# Side-chain changes in a minibinder for a GlcG/HbpS family protein

The target is a GlcG/HbpS family heme-binding protein from Pseudomonadota.

Target sequence: MTGNQSLLTERSIDAQTATRLIEVAEDGAREIGARVSIAVVDHGGHLVAFRRMDGAYPGSIEASIGKARSCAGFRTPLAQFGKMAEHQSWLGNLPGLIPLGGAVPLWTGEPNESDFVGAVSVSGHTEDTEQQLAERAAQAFRV

Starting binder: MEEFTEEEVLEFKEFYADYMKENAKEIFGTDDPEDLKEFIDELLEEGNPSWKAFVRSFVEHKKSQ

Predicted complex (target, then binder):
């Protein structure tokens, strides 16, 4: 029997998988002596999982959550906006954008050809390192 | 009710694709400009609030030039 046709179905990362991505990023941070906060948000940019490593600055908490949400909104790695903001100062006033690297979107396959299901972010180190750790976690998602 | 003219959206897409083309060689993945424009079209069609805000900010910036 068919149900109500006015409903939408959307896919988002689940908590178990989000925790696994956090562990991947945390392991990468430990390899280089970094102490970071790691956040994973769902398709809508809502927090699914979070971890603050002991020793990560408190400011990294909100930074990681905000960057994950910003990244989910744009479905685009934040590093791309970080470079753009160096010469496009008006981006500082763009609602919802945190133009700093360290967050990447999560796709079930190739972007634009698969489902967007969330984003992962890292904060508490240099921008390039944060971006690389987030990318490492995203690569583990696609296994 | 269209929030942007076709010309505003076209100008934005050209701006974004041109910028990403120049910088994408240093960032991972392919940057076919038509794929980027299609991505933007899909998100605007869905009513994505982040990309709509981006287009609006761009349009307002261009007006201030």
């Amino acid at each position: 029997m068919t149900g109500n046709q006015s409903l939408l179905t959307e896919r988002s990362i689940d908590a178990q998988t989000a925790t696994r991505l956090i562990e991947v990023a945390e392991d990468g941070a430990r390899e280089i002596g970094a102490r970071v906060s790691i956040a994973v948000v769902d398709h809508g940019g809502h927090l699914v999982a979070f971890r603050r490593m002991d020793g990560a600055y408190p400011g990294s908490i909100e930074a990681s959550i905000g960057k994950a949400r910003s990244c989910a909104g744009f479905r685009t790695p934040l590093a791309q906006f970080g470079k753009m903001a160096e010469h496009q100062s008006w981006l500082g006033n763009l609602p919802g954008l945190i133009p700093l690297g360290g967050a990447v979107p999560l796709w079930t396959g190739e972007p634009n050809e698969s489902d967007f299901v969330g984003a992962v972010s890292v904060s508490g180190h240099t921008e390039d390192t944060e971006q690389q750790l987030a990318e490492r976690a995203a690569q583990a998602f696609r296994v | 009710m269209e929030e942007f003219t076709e010309e505003e959206v076209l100008e934005f897409k050209e701006f974004y694709a041109d910028y990403m083309k120049e910088n994408a060689k240093e960032i991972f993945g392919t940057d076919d400009p038509e794929d980027l424009k299609e991505f933007i079209d899909e998100l605007l069609e869905e009513g994505n609030p982040s990309w709509k805000a981006f287009v609006r900010s761009f349009v307002e910036h261009k007006k201030s030039q």

All structures here are models, and every effect on binding is a prediction drawn from them.

## Binder helices 1 and 2 at the target's Q80 and M84

Problem: Can Y19F with I27L be regarded as beneficial for engaging the target?

Solution: No, the pair is predicted to be inconsequential, so the starting design remains the current lead. In helix 1, F19 still lies against target M84 but lacks the hydroxyl that bonded to the backbone of K83 and M84. In helix 2, L27 keeps target Q80 and adds P77, while binder N23 gains a hydrogen bond to Q80. These effects may cancel.

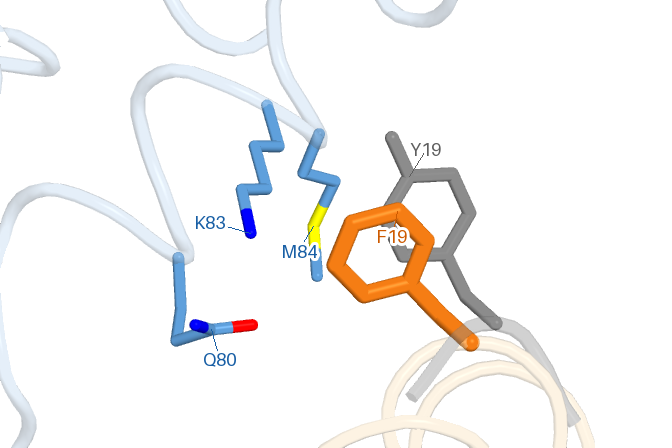
Y19F beside target Q80, K83 and M84, with the old side chain gray, the new one orange and target residues blue. Dashes in these pictures mark polar contacts in a single prediction; the text goes by what most predictions agree on, which may be fewer bonds.

Problem: Would dropping Y19V from the panel mean missing a better binder?

Solution: Yes, it is predicted to bind better and becomes the current lead. Valine gives up tyrosine's hydrogen bonds but keeps target M84, which binder M20 now also reaches, and binder N23 bonds to Q80. Removing the bulky ring may let helix 1 settle more comfortably.

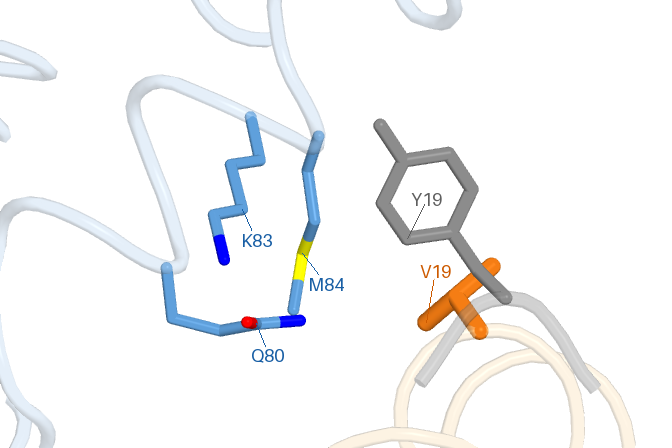
Y19V beside target Q80, K83 and M84.

Problem: Is complex formation favoured or disfavoured by M20Q with D35S?

Solution: Disfavoured, in the model. Binder Q20 keeps target Q80 but loses M84, plausibly because an amide suits that nonpolar neighbour less than methionine does. Position 35, in helix 3, has no lasting contact either way, though its share cannot be separated.

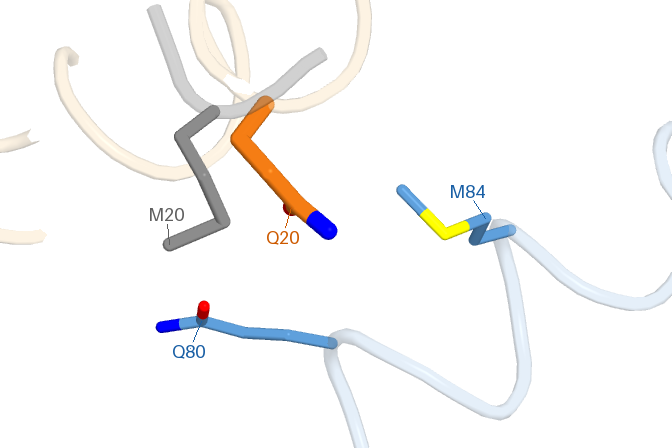
M20Q beside target Q80 and M84.

Problem: How should I27K rank against the current lead?

Solution: Below it in predicted binding. Isoleucine rests on target P77 and Q80, whereas lysine makes no stable contact. A new salt bridge from binder E26 to target K83 does not compensate, suggesting that position 27 needs nonpolar bulk.

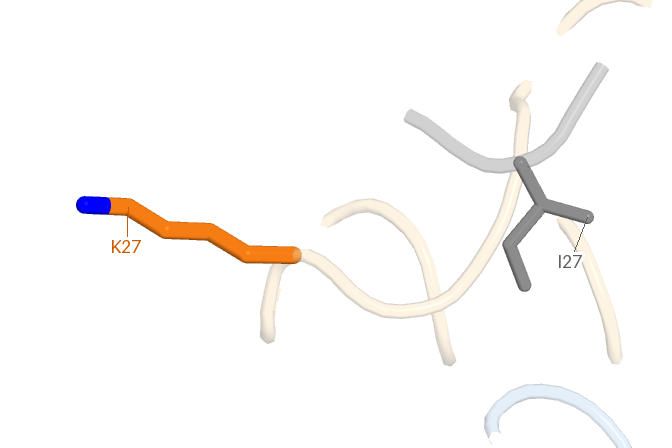
I27K, with the old binder laid onto the new pose and no target residue near enough to draw.

Problem: Does F28M with F58V benefit binding?

Solution: No, it is predicted to be strongly detrimental, and the binder shifts on the target. In helix 2, F28 grazes target T76 and the E110–N112 loop, while M28 only brushes Q80. In helix 4, V58 still meets target W90. Losing two aromatic rings may remove support for the pose, but neither change is isolated.

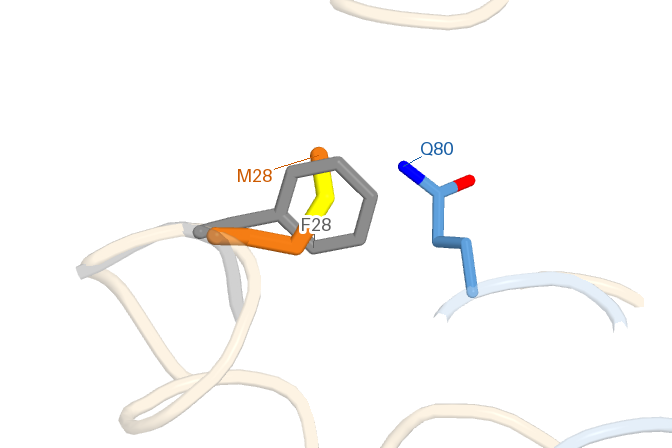
F28M near target Q80, with the old binder laid onto the new pose.

## Binder helix 4, helix 1 and the target's F74–W90 face

Problem: Would discarding F28Y with S50H cost us a better binder?

Solution: Yes, this mutant has stronger predicted binding and becomes the current lead. Tyrosine turns a glancing contact into packing and a hydrogen bond with target T76. In helix 4, H50 keeps serine's contacts with target G73 and F74 and extends to G96. Either change, or both, could be responsible.

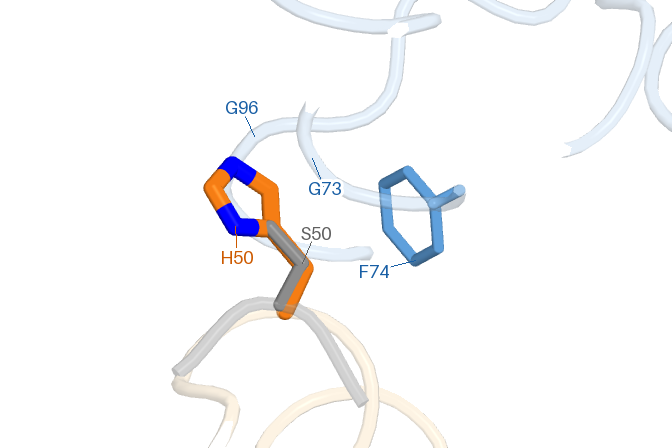
S50H beside target G73, F74 and G96.

Problem: Does S57G favour or disfavour the complex?

Solution: Neither, according to the prediction, and it is not kept. Serine in helix 4 rests on target W90, while glycine only skims W90 and L94. The serine contact apparently contributes little.

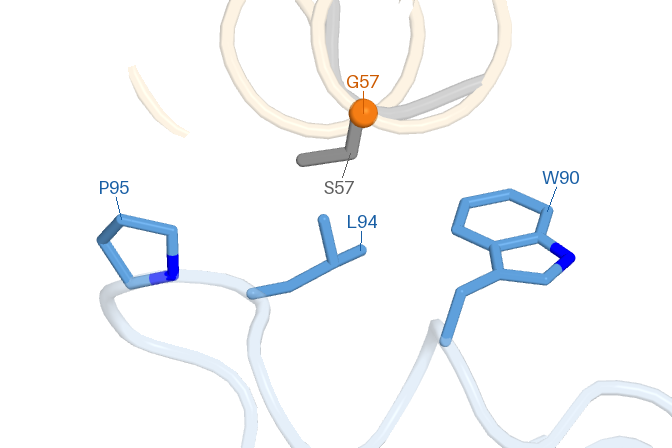
S57G near target W90, L94 and P95.

Problem: Where does M20L with H61M rank against the current lead?

Solution: Level in predicted binding, so the lead stands. Binder L20 still meets target Q80, and M61 in helix 4 still meets W90. Both sites seem to accept these nonpolar replacements, even though binder N23 loses its bond to Q80.

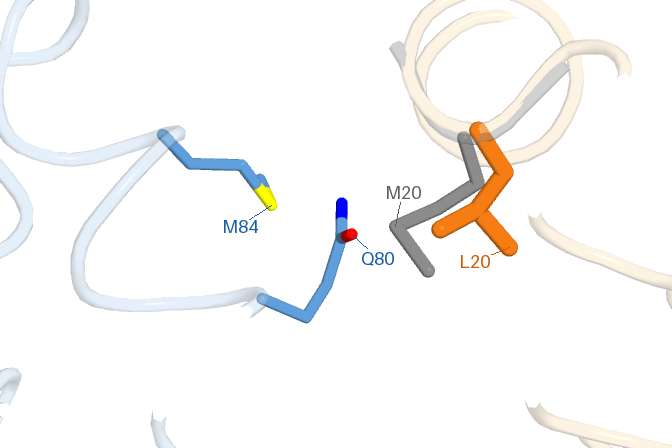
M20L beside target Q80 and M84.

Problem: Can V19E with S57G be considered beneficial?

Solution: Yes, predicted binding improves, and both changes enter the current lead. Glutamate keeps valine's contact with target M84, while its carboxylate reaches H87 and Q88 to form hydrogen bonds. G57 again only skims target W90 and L94. Since S57G alone was neutral, V19E probably supplies the gain.

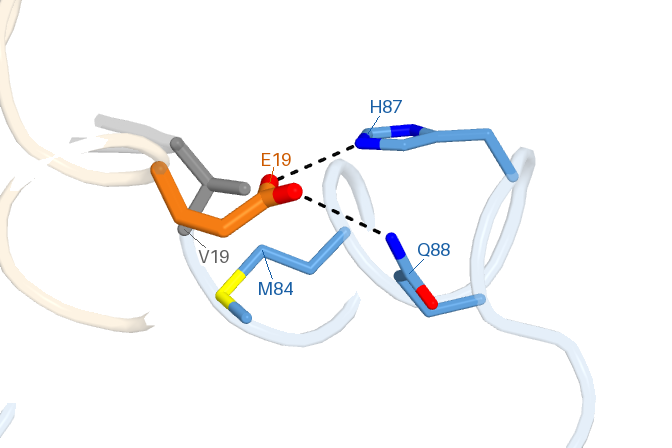
V19E beside target M84, H87 and Q88.

## The target's N112 loop and the W90 patch

Problem: Would leaving out T30S mean missing a better binder?

Solution: No, it is expected to bind about the same and is set aside. Without threonine's methyl group, this binder loop residue only grazes target N112. A new backbone hydrogen bond from binder G29 to N112 may offset the lost packing.

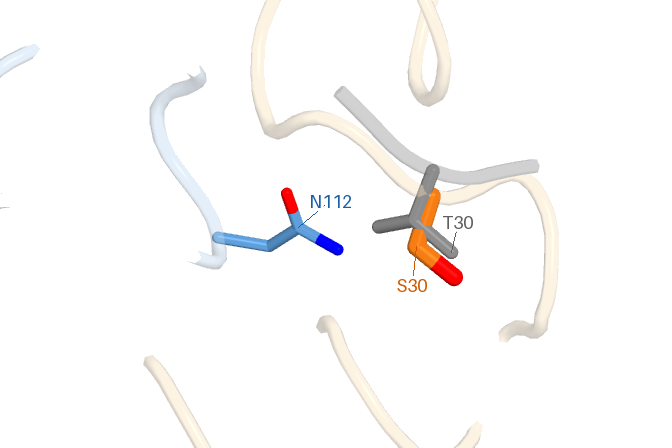
T30S beside target N112.

Problem: Is complex formation favoured or disfavoured by F54W?

Solution: Strongly disfavoured, in the model. Binder F54, in helix 4, sits among target F74, F81, W90, L91 and L94. Tryptophan keeps these neighbours and adds M84, so lost contacts cannot explain the drop. The larger ring may crowd a pocket that phenylalanine already fills.

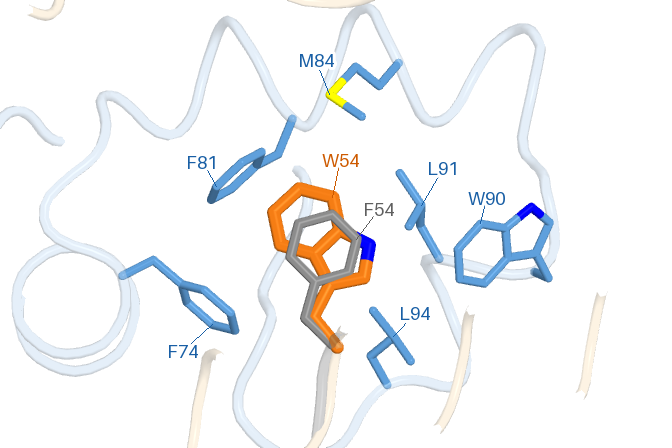
F54W among target F74, F81, M84, W90, L91 and L94.

Problem: How does E19K with F39Y compare with the current lead?

Solution: Its predicted binding is far weaker. Lysine keeps target M84 but cannot accept hydrogen bonds as glutamate does, and the links to H87 and Q88 disappear. In helix 3, F39 lies against target R75, whereas Y39 only brushes R75 and W107. Both losses could matter.

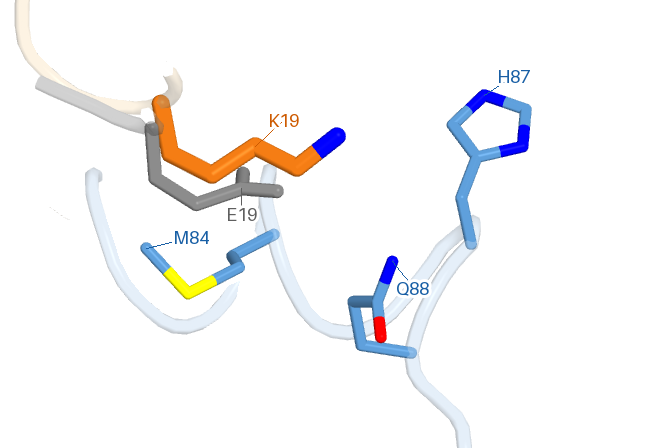
E19K near target M84, H87 and Q88.

Problem: Is E19D with D35H beneficial for engaging the target?

Solution: No, it is predicted to be very detrimental. Aspartate keeps the charge and the contact with target M84 but, one carbon shorter, loses the bonds to H87 and Q88. Binder H35 also gives up a faint touch on target N112. Reach seems important at position 19, although the paired change leaves doubt.

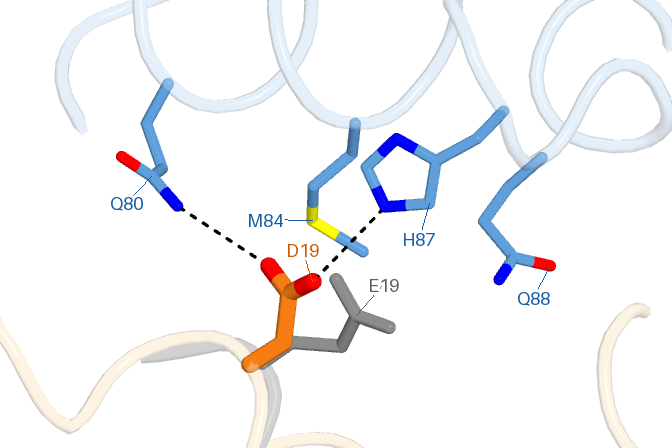
E19D near target Q80, M84, H87 and Q88.

Problem: Would dropping F39I with H61L forfeit a better binder?

Solution: No, predicted binding falls sharply. Binder I39 meets target N112 instead of R75, and binder Y28 and T30 lose contacts with target T76 and N112. L61 keeps histidine's contact with target W90. The loss of a flat ring against arginine is a plausible cause, but it is not isolated.

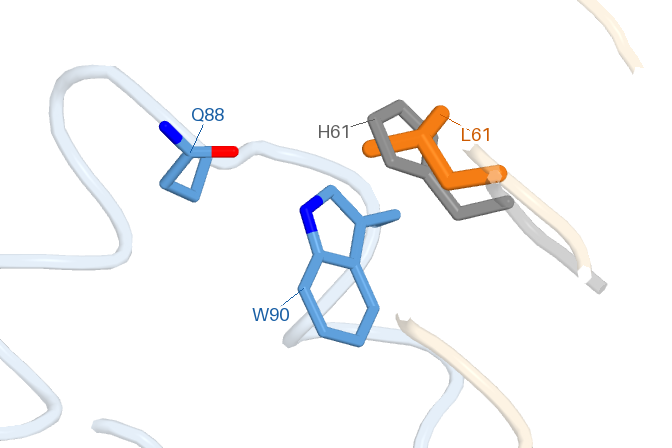
H61L near target Q88 and W90.

## Around the target's Q80, T76 and M84

Problem: Does N23H with F58Y favour or disfavour the complex?

Solution: Neither, by prediction, so the lead is unchanged. In the binder loop, H23 replaces a hydrogen bond to target Q80 with packing, while Y58 stays against target W90. That bond appears replaceable, and the added hydroxyl appears tolerated.

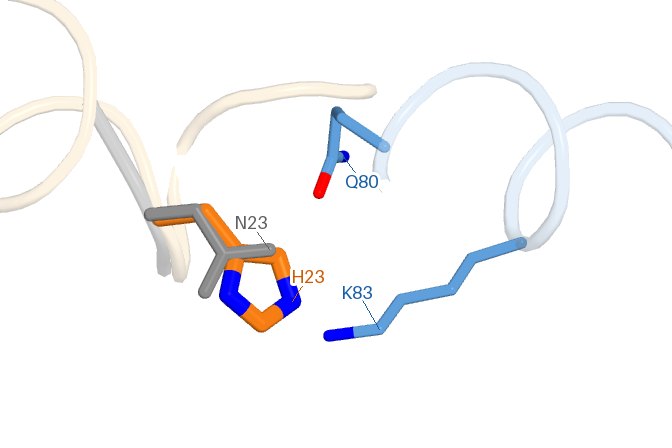
N23H beside target Q80 and K83.

Problem: How should E19H with Y28D rank against the current lead?

Solution: Far below it in predicted binding. H19 keeps target M84 but loses H87 and Q88. D28 loses tyrosine's hold on target T76 and its backbone bond to N112, and brings a negative charge near target E135. Lost bonds and repulsion may both contribute.

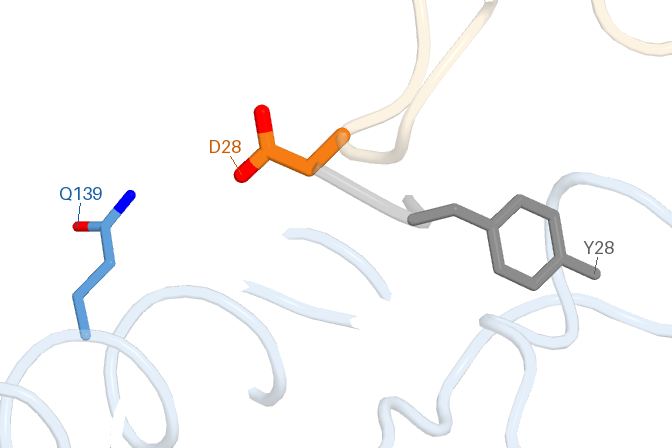
Y28D near target Q139, with the old binder laid onto the new pose.

Problem: Can I27D with H50Y be regarded as beneficial?

Solution: No, it is predicted to be detrimental. Aspartate loses isoleucine's contacts with target P77 and Q80, while Y50 keeps G73, F74 and G96. The resemblance to I27K points to position 27, without clearing H50Y.

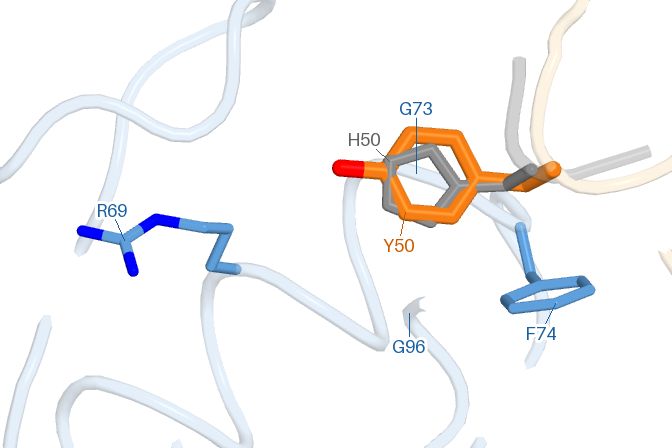
H50Y beside target R69, G73, F74 and G96.

Problem: Would omitting F15M with G57A mean missing a better binder?

Solution: No, predicted binding declines steeply. In helix 1, M15 keeps target M84 and W90 but loses Q88, and binder Y16 loses M84. Binder A57 now presses on target W90. Since the larger serine was tolerated there earlier, losing the ring at position 15 seems the likelier cause.

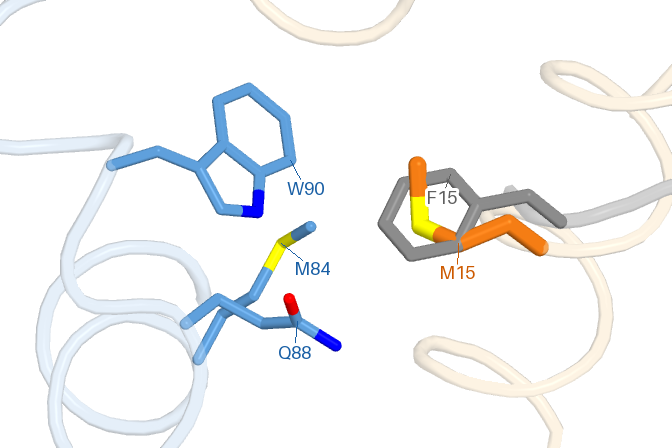
F15M beside target M84, Q88 and W90.

## What this target asks of a binder

The best design carries Y19E, F28Y, S50H and S57G. Its interface is confidently modelled, and its predicted binding is far better than the start's.

Final binder: MEEFTEEEVLEFKEFYADEMKENAKEIYGTDDPEDLKEFIDELLEEGNPHWKAFVRGFVEHKKSQ

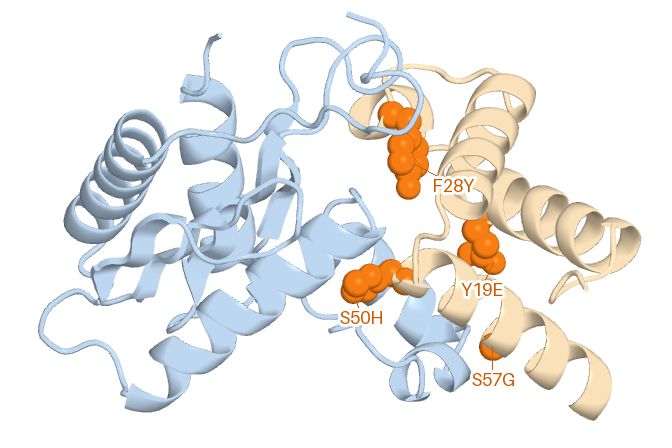
The final complex, with the target pale blue, the binder pale orange and side chains that differ from the start as orange spheres.

The predictions favour phenylalanine at binder position 54 in the target's hydrophobic pocket, with aromatic residues at 15 and 58 against target W90. They favour glutamate at 19 to reach target H87 and Q88, and a branched nonpolar residue at 27 against P77 and Q80. Binder Y28 at target T76 and H50 near G96 help as a pair. Binder F39 is best kept against target R75, alongside L43 and the E46 salt bridge, neither of which was varied. Binder positions 23, 30, 57 and 61 tolerate some substitution.

The clearest things to avoid are tryptophan at 54 and a charge at 27. On the less certain evidence of paired changes, the predictions also disfavour replacing E19 with aspartate, lysine or histidine, placing glutamine at 20 or tyrosine at 39, and removing the rings at 15, 28 and 39.